Researcher: The surface this nanobody covers is a loop, with the neighbouring strand and helix, on a DUF306 domain-containing protein from Prevotella.

The target sequence is MKKNIFIIAMAAVMASACSSSKQVVSSADLNGEWTIEKVNGTAINKNAGDEIPFLGFEVDKKNVYGCTGCNNLTGTMEIKDNKLDLSKMGCTRMLCADMTNEQIVLGALEKVNSFSIDENGNLILSNKQGKAVIELAKKK

The starting nanobody is EVQLVESGGGLVQPGRSLTLSCAASGFTFSTATMGWYRQAPGKQRELVAAIEGTSTTYADSVKGRFTISRDNAKNSIYLQMNSLRPEDTALYYCAAMILGRLAFYWGQGTQVTVSS

In silico complex, binder last:
């Protein structure tokens, strides 16, 4: 009986010394109005619905507001480090001709758990697994 | 659990009338905005009528022929459809926007077919 001896080479784990600007993100960076560009990786159809969806933040007042494409959003938020709690938002109750953007945006908003600002200055809202669910650009 | 159950669809001749009903449950009905959407074969779903409180809205194509109403005691809305035309043929959906919910709801739909 031949005995085979396997030498297991330990692969060196490449240690990357990386400083992430995400770890320095301030809640004040949320301030202002942000156009919703993508939901779950898919670009918003700007030709659908009555209005282009957006979110606005007034961090000092803990206020959040915006538009889903049909209805207006309003409410209060809580911020702790990079965690963002939008569970106390409300929405007007209009029925518009095209509710496509509304459905997509509302579905994603309920999953928001955290925020970050990327290297291009875009706002990224992520679920509790850290996956981006809404990507927003600063409104001009 | 939110439920919207449409009924009253069927096959009718042009010029006749039909009443659709939607029974709602699982939410406070009186403060919801309720409405009807329809989708004809090969077309996009379109708003037909909406009601919020006593305020009503209609698509131009149905004004003067269709009437939306609500009965808060029965948690129901209705669509009275008069002077039906072949182009009213569609799957009709009850829809709701509910106070305190960040969601848009609609049911499974009821088929209306207008044909001789």
């Amino acid at each position: 009986m031949k005995k085979n001896i396997f030498i297991i080479a330990m692969a060196a784990v490449m240690a990357s010394a990386c400083s992430s600007s995400k770890q320095v993100v301030s809640s004040a960076d949320l301030n202002g109005e942000w156009t919703i560009e993508k939901v779950n990786g898919t670009a918003i159809n700007k030709n659908a619905g009555d209005e282009i969806p957006f979110l606005g933040f007034e961090v000092d007042k803990k206020n959040v507001y915006g538009c889903t494409g049909c209805n207006n959003l309003t409410g209060t938020m809580e911020i702790k480090d990079n965690k963002l709690d939008l569970s106390k938002m409300g929405c007007t109750r209009m029925l518009c001709a095209d509710m496509t953007n509304e459905q997509i945006v509302l579905g994603a908003l309920e999953k928001v758990n955290s925020f970050s600002i990327d290297e291009n200055g875009n706002l990224i809202l992520s679920n509790k697994q850290g996956k981006a669910v809404i990507e927003l650009a600063k409104k001009k | 659990e939110v439920q919207l159950v449409e009924s009253g669809g069927g096959l009718v001749q042009p010029g006749r009338s039909l009443t659709l009903s939607c029974a709602a449950s699982g939410f406070t009905f009186s403060t919801a905005t309720m409405g009807w959407y329809r989708q004809a074969p090969g077309k996009q779903r379109e708003l037909v009528a909406a009601i919020e409180g006593t305020s009503t809205t209609y698509a131009d194509s149905v004004k003067g022929r269709f009437t939306i109403s609500r009965d808060n005691a029965k948690n129901s809305i209705y669509l009275q459809m008069n002077s039906l035309r072949p182009e009213d043929t569609a799957l009709y959906y009850c829809a709701a926007m509910i106070l305190g919910r960040l969601a848009f709801y609609w049911g499974q739909g009821t088929q209306v077919t207008v044909s001789s």

How do they meet?

Modeller: All structures and binding effects here are computed predictions, not measurements. Numbering runs sequentially along each chain, without an antibody scheme. Target L95 lies against binder T33, L47, A50, M97 and F104, while target R93 meets T31, T33, M97 and L99. The binder's CDR3 also reaches the strand and helix.

Researcher: What do M34->W in CDR1 and I98->Q and L102->S in CDR3 do together?

Modeller: Predicted affinity decreases sharply, and no reliable pose emerges. In the parent, the best design so far, L102 rests on target M89, G90, C91 and L106, whereas M34 and I98 hardly reach the target. Serine may forfeit that hydrophobic contact, but the edits cannot be separated.

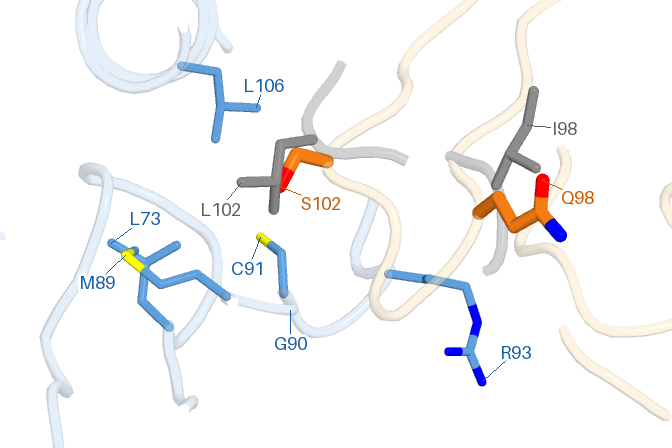
L102->S and I98->Q are laid onto the parent's pose, with old side chains gray, new ones orange, and target residues including M89, R93 and L106 blue. Each close-up shows one of several predicted models, with close polar atoms joined by dashes; only those that persist from model to model count as bonds in the text.

Researcher: And M34->G, G35->F and L102->V?

Modeller: This mutant greatly underperforms in silico, with no dependable placement. Position 34 usually faces the nanobody's core, G35 grazes target L95, and valine shortens the side chain at 102. Folding, crowding or lost reach could each be responsible.

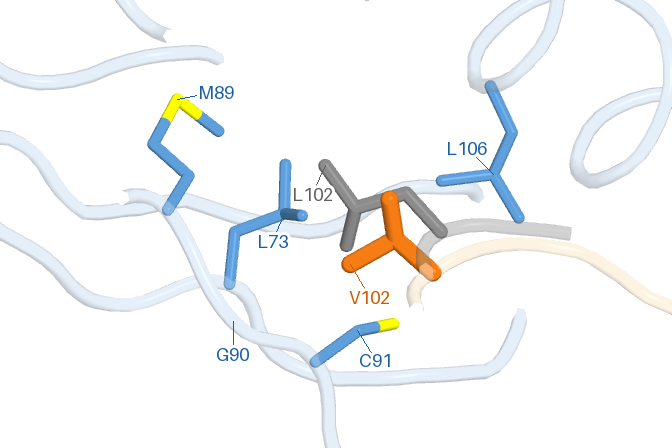
L102->V is laid onto the parent's pose beside target M89, G90, C91 and L106.

Researcher: What about I98->P, A103->G and F104->I, all in CDR3?

Modeller: The modelled interaction gets stronger, and this becomes the parent. I104 keeps phenylalanine's contacts with target L95, M99 and Q103, while positions 98 and 103 stay peripheral. Binder W106 gains a hydrogen bond to target Q103, and binder M97 leaves target M99. Smaller side chains may let CDR3 settle against the helix, though no single edit can take the credit.

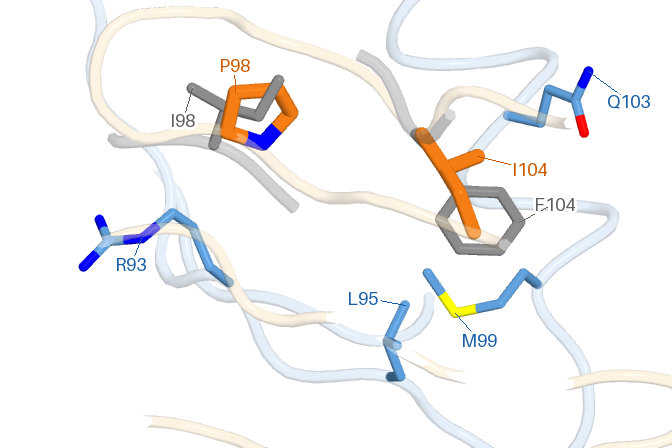
F104->I and I98->P appear with target R93, L95, M99 and Q103.

Researcher: How do A50->Y in CDR2, L99->V and I104->N fare?

Modeller: They are predicted to diminish binding severely, leaving no trustworthy pose. In the parent, A50 and I104 both touch target L95, and L99 lies along target R93. Bulky tyrosine or polar asparagine could disrupt the hydrophobic enclosure of L95.

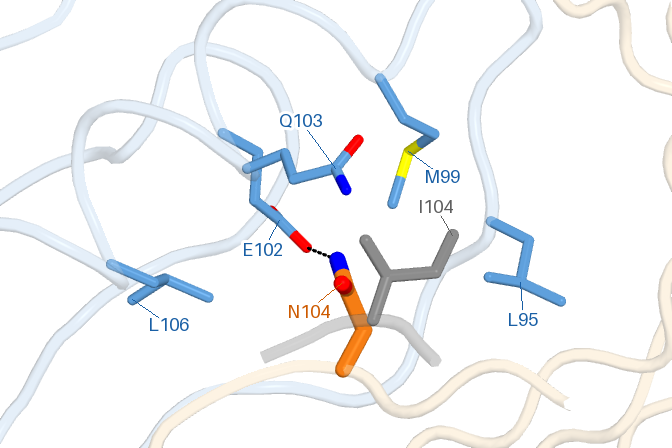
I104->N is shown with target L95, M99, E102, Q103 and L106.

Researcher: What does A50->R do alone?

Modeller: Predicted affinity decreases. Arginine retains alanine's contact with target L95 and adds a hydrogen bond to its backbone. Binder L47 gains a backbone hydrogen bond with target A97, and binder W106 settles against Q103, but L47 loses L95. Disturbed packing around that leucine may outweigh the added bonds.

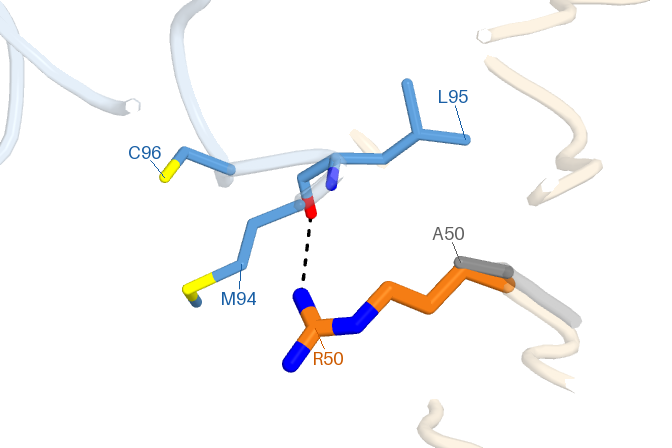
A50->R appears beside target M94, L95 and C96.

Researcher: And G35->L, in CDR1?

Modeller: The modelled interaction gets much weaker, with no credible pose. Glycine only skims target L95, so there may be little room for a side chain. That would also fit the earlier mutant carrying phenylalanine here.

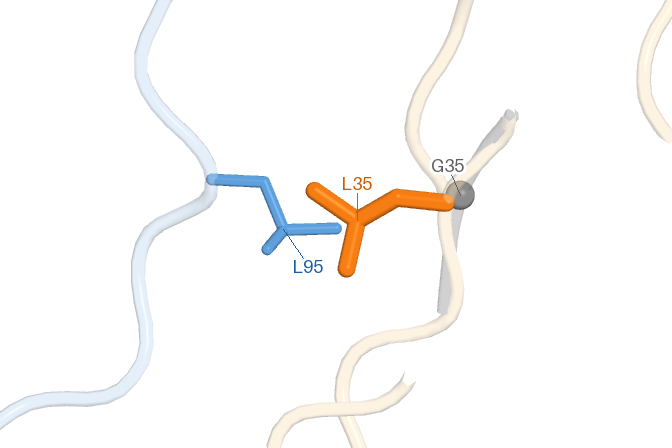
G35->L is laid onto the parent's pose next to target L95.

Researcher: What happens with G103->K?

Modeller: Predicted affinity is essentially unchanged, so the parent stays. Like glycine, lysine hardly meets target L106, and its flexible, charged chain probably points into solvent. Binder L102 picks up contact with target M89 without evident benefit.

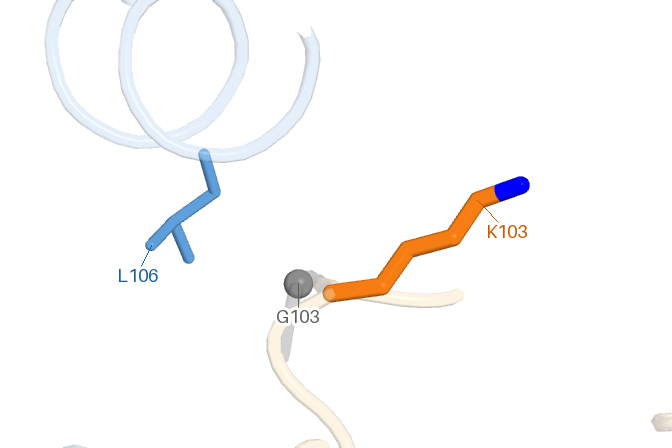
G103->K is shown near target L106.

Researcher: How about M34->Y, A50->R and L102->V together?

Modeller: The mutant underperforms heavily in silico and cannot be placed reliably. Arginine at 50 is already unfavorable alone. Tyrosine may additionally strain the core, and valine may fall short of target G90, C91 and L106, which leucine reaches.

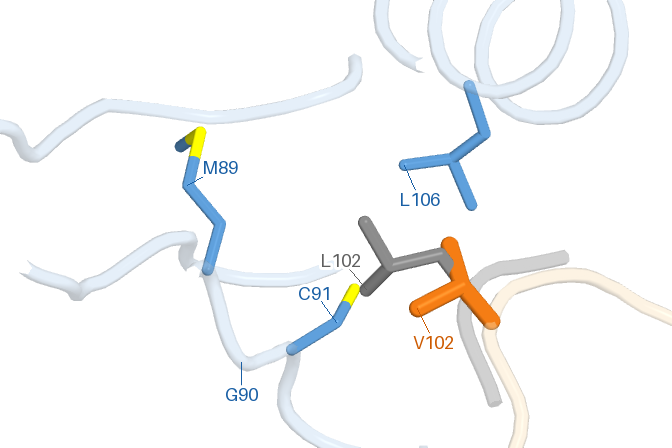
L102->V appears with target M89, G90, C91 and L106.

Researcher: And G103->F?

Modeller: Predicted affinity decreases steeply, and no convincing pose remains. Glycine's marginal contact with target L106 does not explain this. Since lysine is tolerated, the difficulty may be fitting a broad, rigid ring beside the helix.

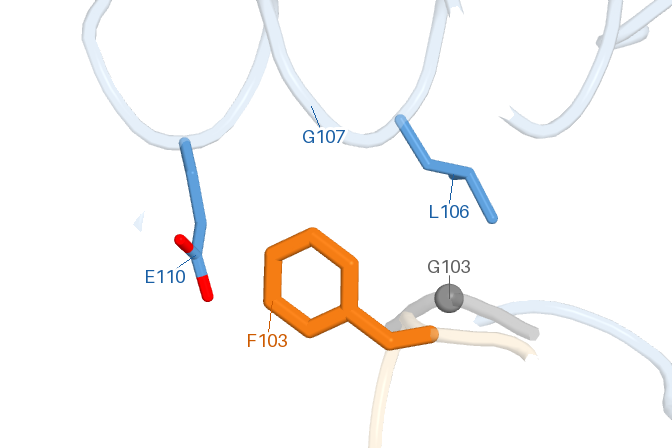
G103->F is shown with target L106, G107 and E110.

Researcher: What does M97->K in CDR3 do?

Modeller: It is predicted to boost binding and is carried forward. Lysine preserves methionine's packing against target R93 and L95 and adds a salt bridge to target E102, while binder L102 gains contact with M89. Lysine seems suited to both jobs, with a hydrocarbon stem for packing and a positive tip for the acid.

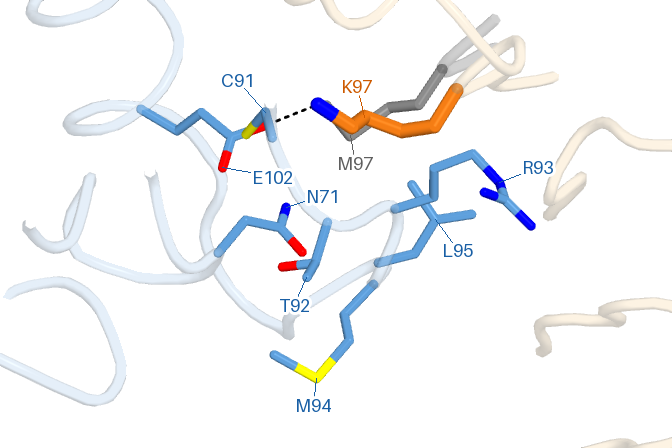
M97->K appears among target residues including R93, L95 and E102.

Researcher: And L99->N, further along that loop?

Modeller: The modelled interaction is about as strong as before, and leucine stays. Asparagine still lies against target R93 and adds a hydrogen bond to it. That bond may merely repay the cost of displacing water.

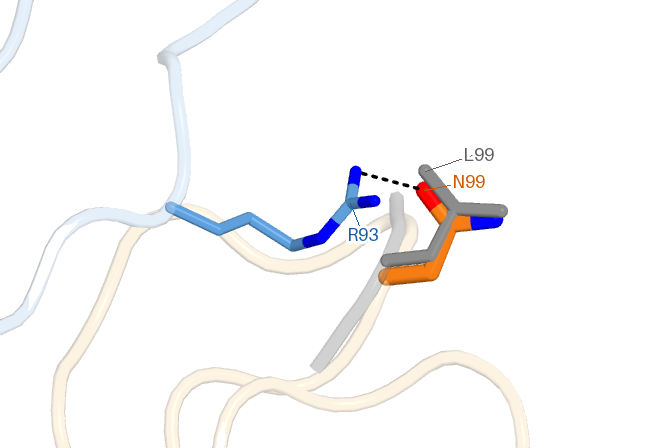
L99->N is shown beside target R93.

Researcher: How does L102->W fare?

Modeller: It underperforms the parent in silico. Tryptophan keeps target M89 and L106 and reaches L73, L109 and E110, but gives up G90 and C91. Binder L47 also loses target C96. Leucine's fit against the strand may matter more than a larger ring's reach.

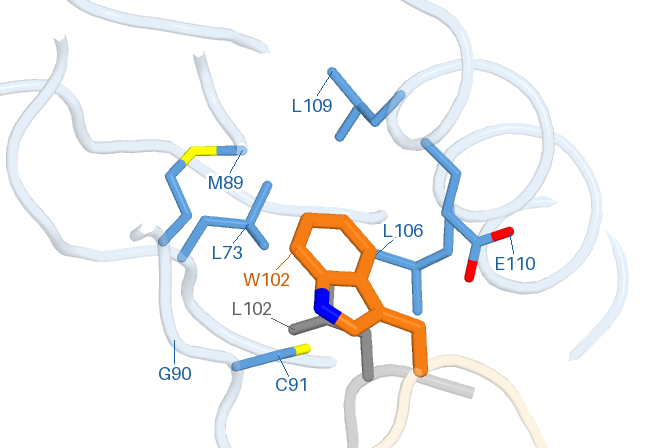
L102->W appears with target L73, M89, G90, C91, L106, L109 and E110.

Researcher: What about I104->H?

Modeller: This edit is predicted to diminish binding greatly. Histidine holds target M99 and Q103 but loses L95. In the binder's framework, Y37 loses its packing against target M99, and L47 loses L95 and C96. Because phenylalanine can reach L95 from here, histidine's polarity is a likelier cause than simply having a ring.

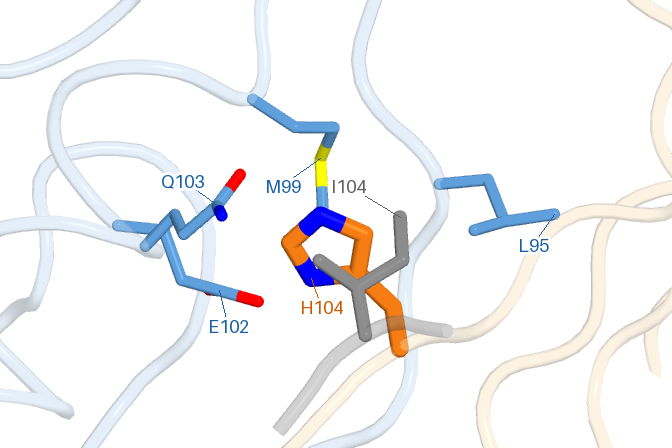
I104->H is shown with target L95, M99, E102 and Q103.

Researcher: And P98->I, which restores the starting residue?

Modeller: Predicted affinity increases, making this the parent. Both residues only brush target R93, so contacts do not explain the gain. Isoleucine may relieve a backbone constraint, suggesting that proline was carried along earlier by its companion edits.

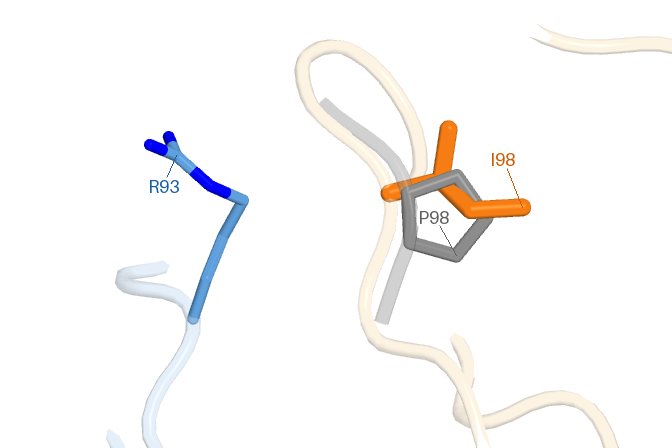
P98->I appears near target R93.

Researcher: What does K97->V do?

Modeller: The modelled interaction gets far weaker, without a reliable pose. Valine cannot form lysine's salt bridge to target E102. Methionine lacks that bridge too yet supports a pose, so valine's short, branched shape probably also fits poorly against target R93 and L95.

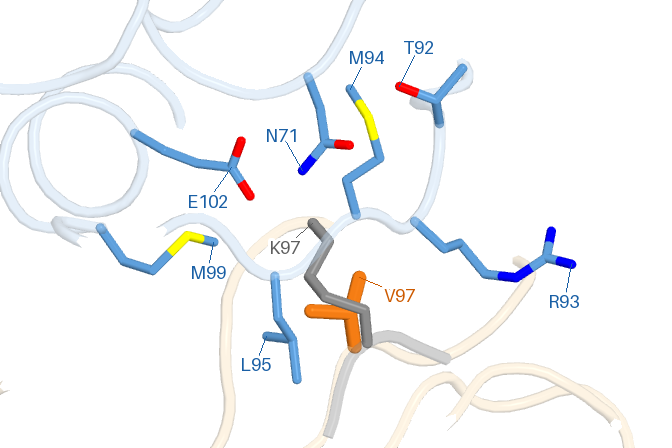
K97->V is shown among target residues including R93, L95, M99 and E102.

Researcher: And L99->E?

Modeller: Predicted affinity holds roughly level, and the parent is retained. Glutamate rests against target R93 as leucine does, but forms no salt bridge. A nearby opposite charge does not guarantee a gain.

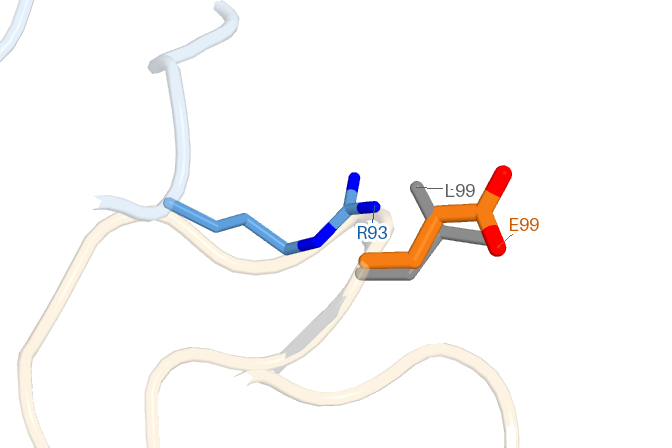
L99->E appears beside target R93.

Researcher: Which design is best overall?

Modeller: The one carrying M97->K, A103->G and F104->I. It far outperforms the start in silico, though its predicted interface is only moderately confident.

Its sequence is EVQLVESGGGLVQPGRSLTLSCAASGFTFSTATMGWYRQAPGKQRELVAAIEGTSTTYADSVKGRFTISRDNAKNSIYLQMNSLRPEDTALYYCAAKILGRLGIYWGQGTQVTVSS

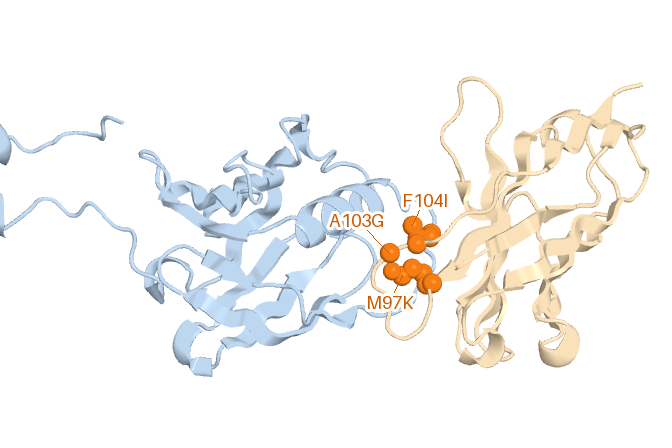
The whole final complex shows the target in pale blue and the binder in pale orange, with side chains that differ from the start as orange spheres.

Researcher: What does this target want from a binder?

Modeller: The predictions favor a snug, largely nonpolar enclosure for target L95, built from binder T33, Y37, A50, I104 and the stem of K97. They favor a long, positive side chain at 97 to reach target E102, leucine at 102 to span strand and helix, and a hydrophobic residue at 104.

Around these, binder T31 and T33 hydrogen-bond to target R93, and E52 forms a salt bridge with it. Framework residues Y37, L47, Q44 and W106 hydrogen-bond to target C96, A97, D98 and Q103, respectively, although no mutant tests these positions. Binder position 99 accepts leucine, asparagine or glutamate.

The predictions argue against bulk at binder 35 and 50, valine at 97, proline at 98, tryptophan at 102, phenylalanine at 103 and polar residues at 104. Replacing M34 or shrinking L102 also looks risky, but that evidence comes only from combined edits.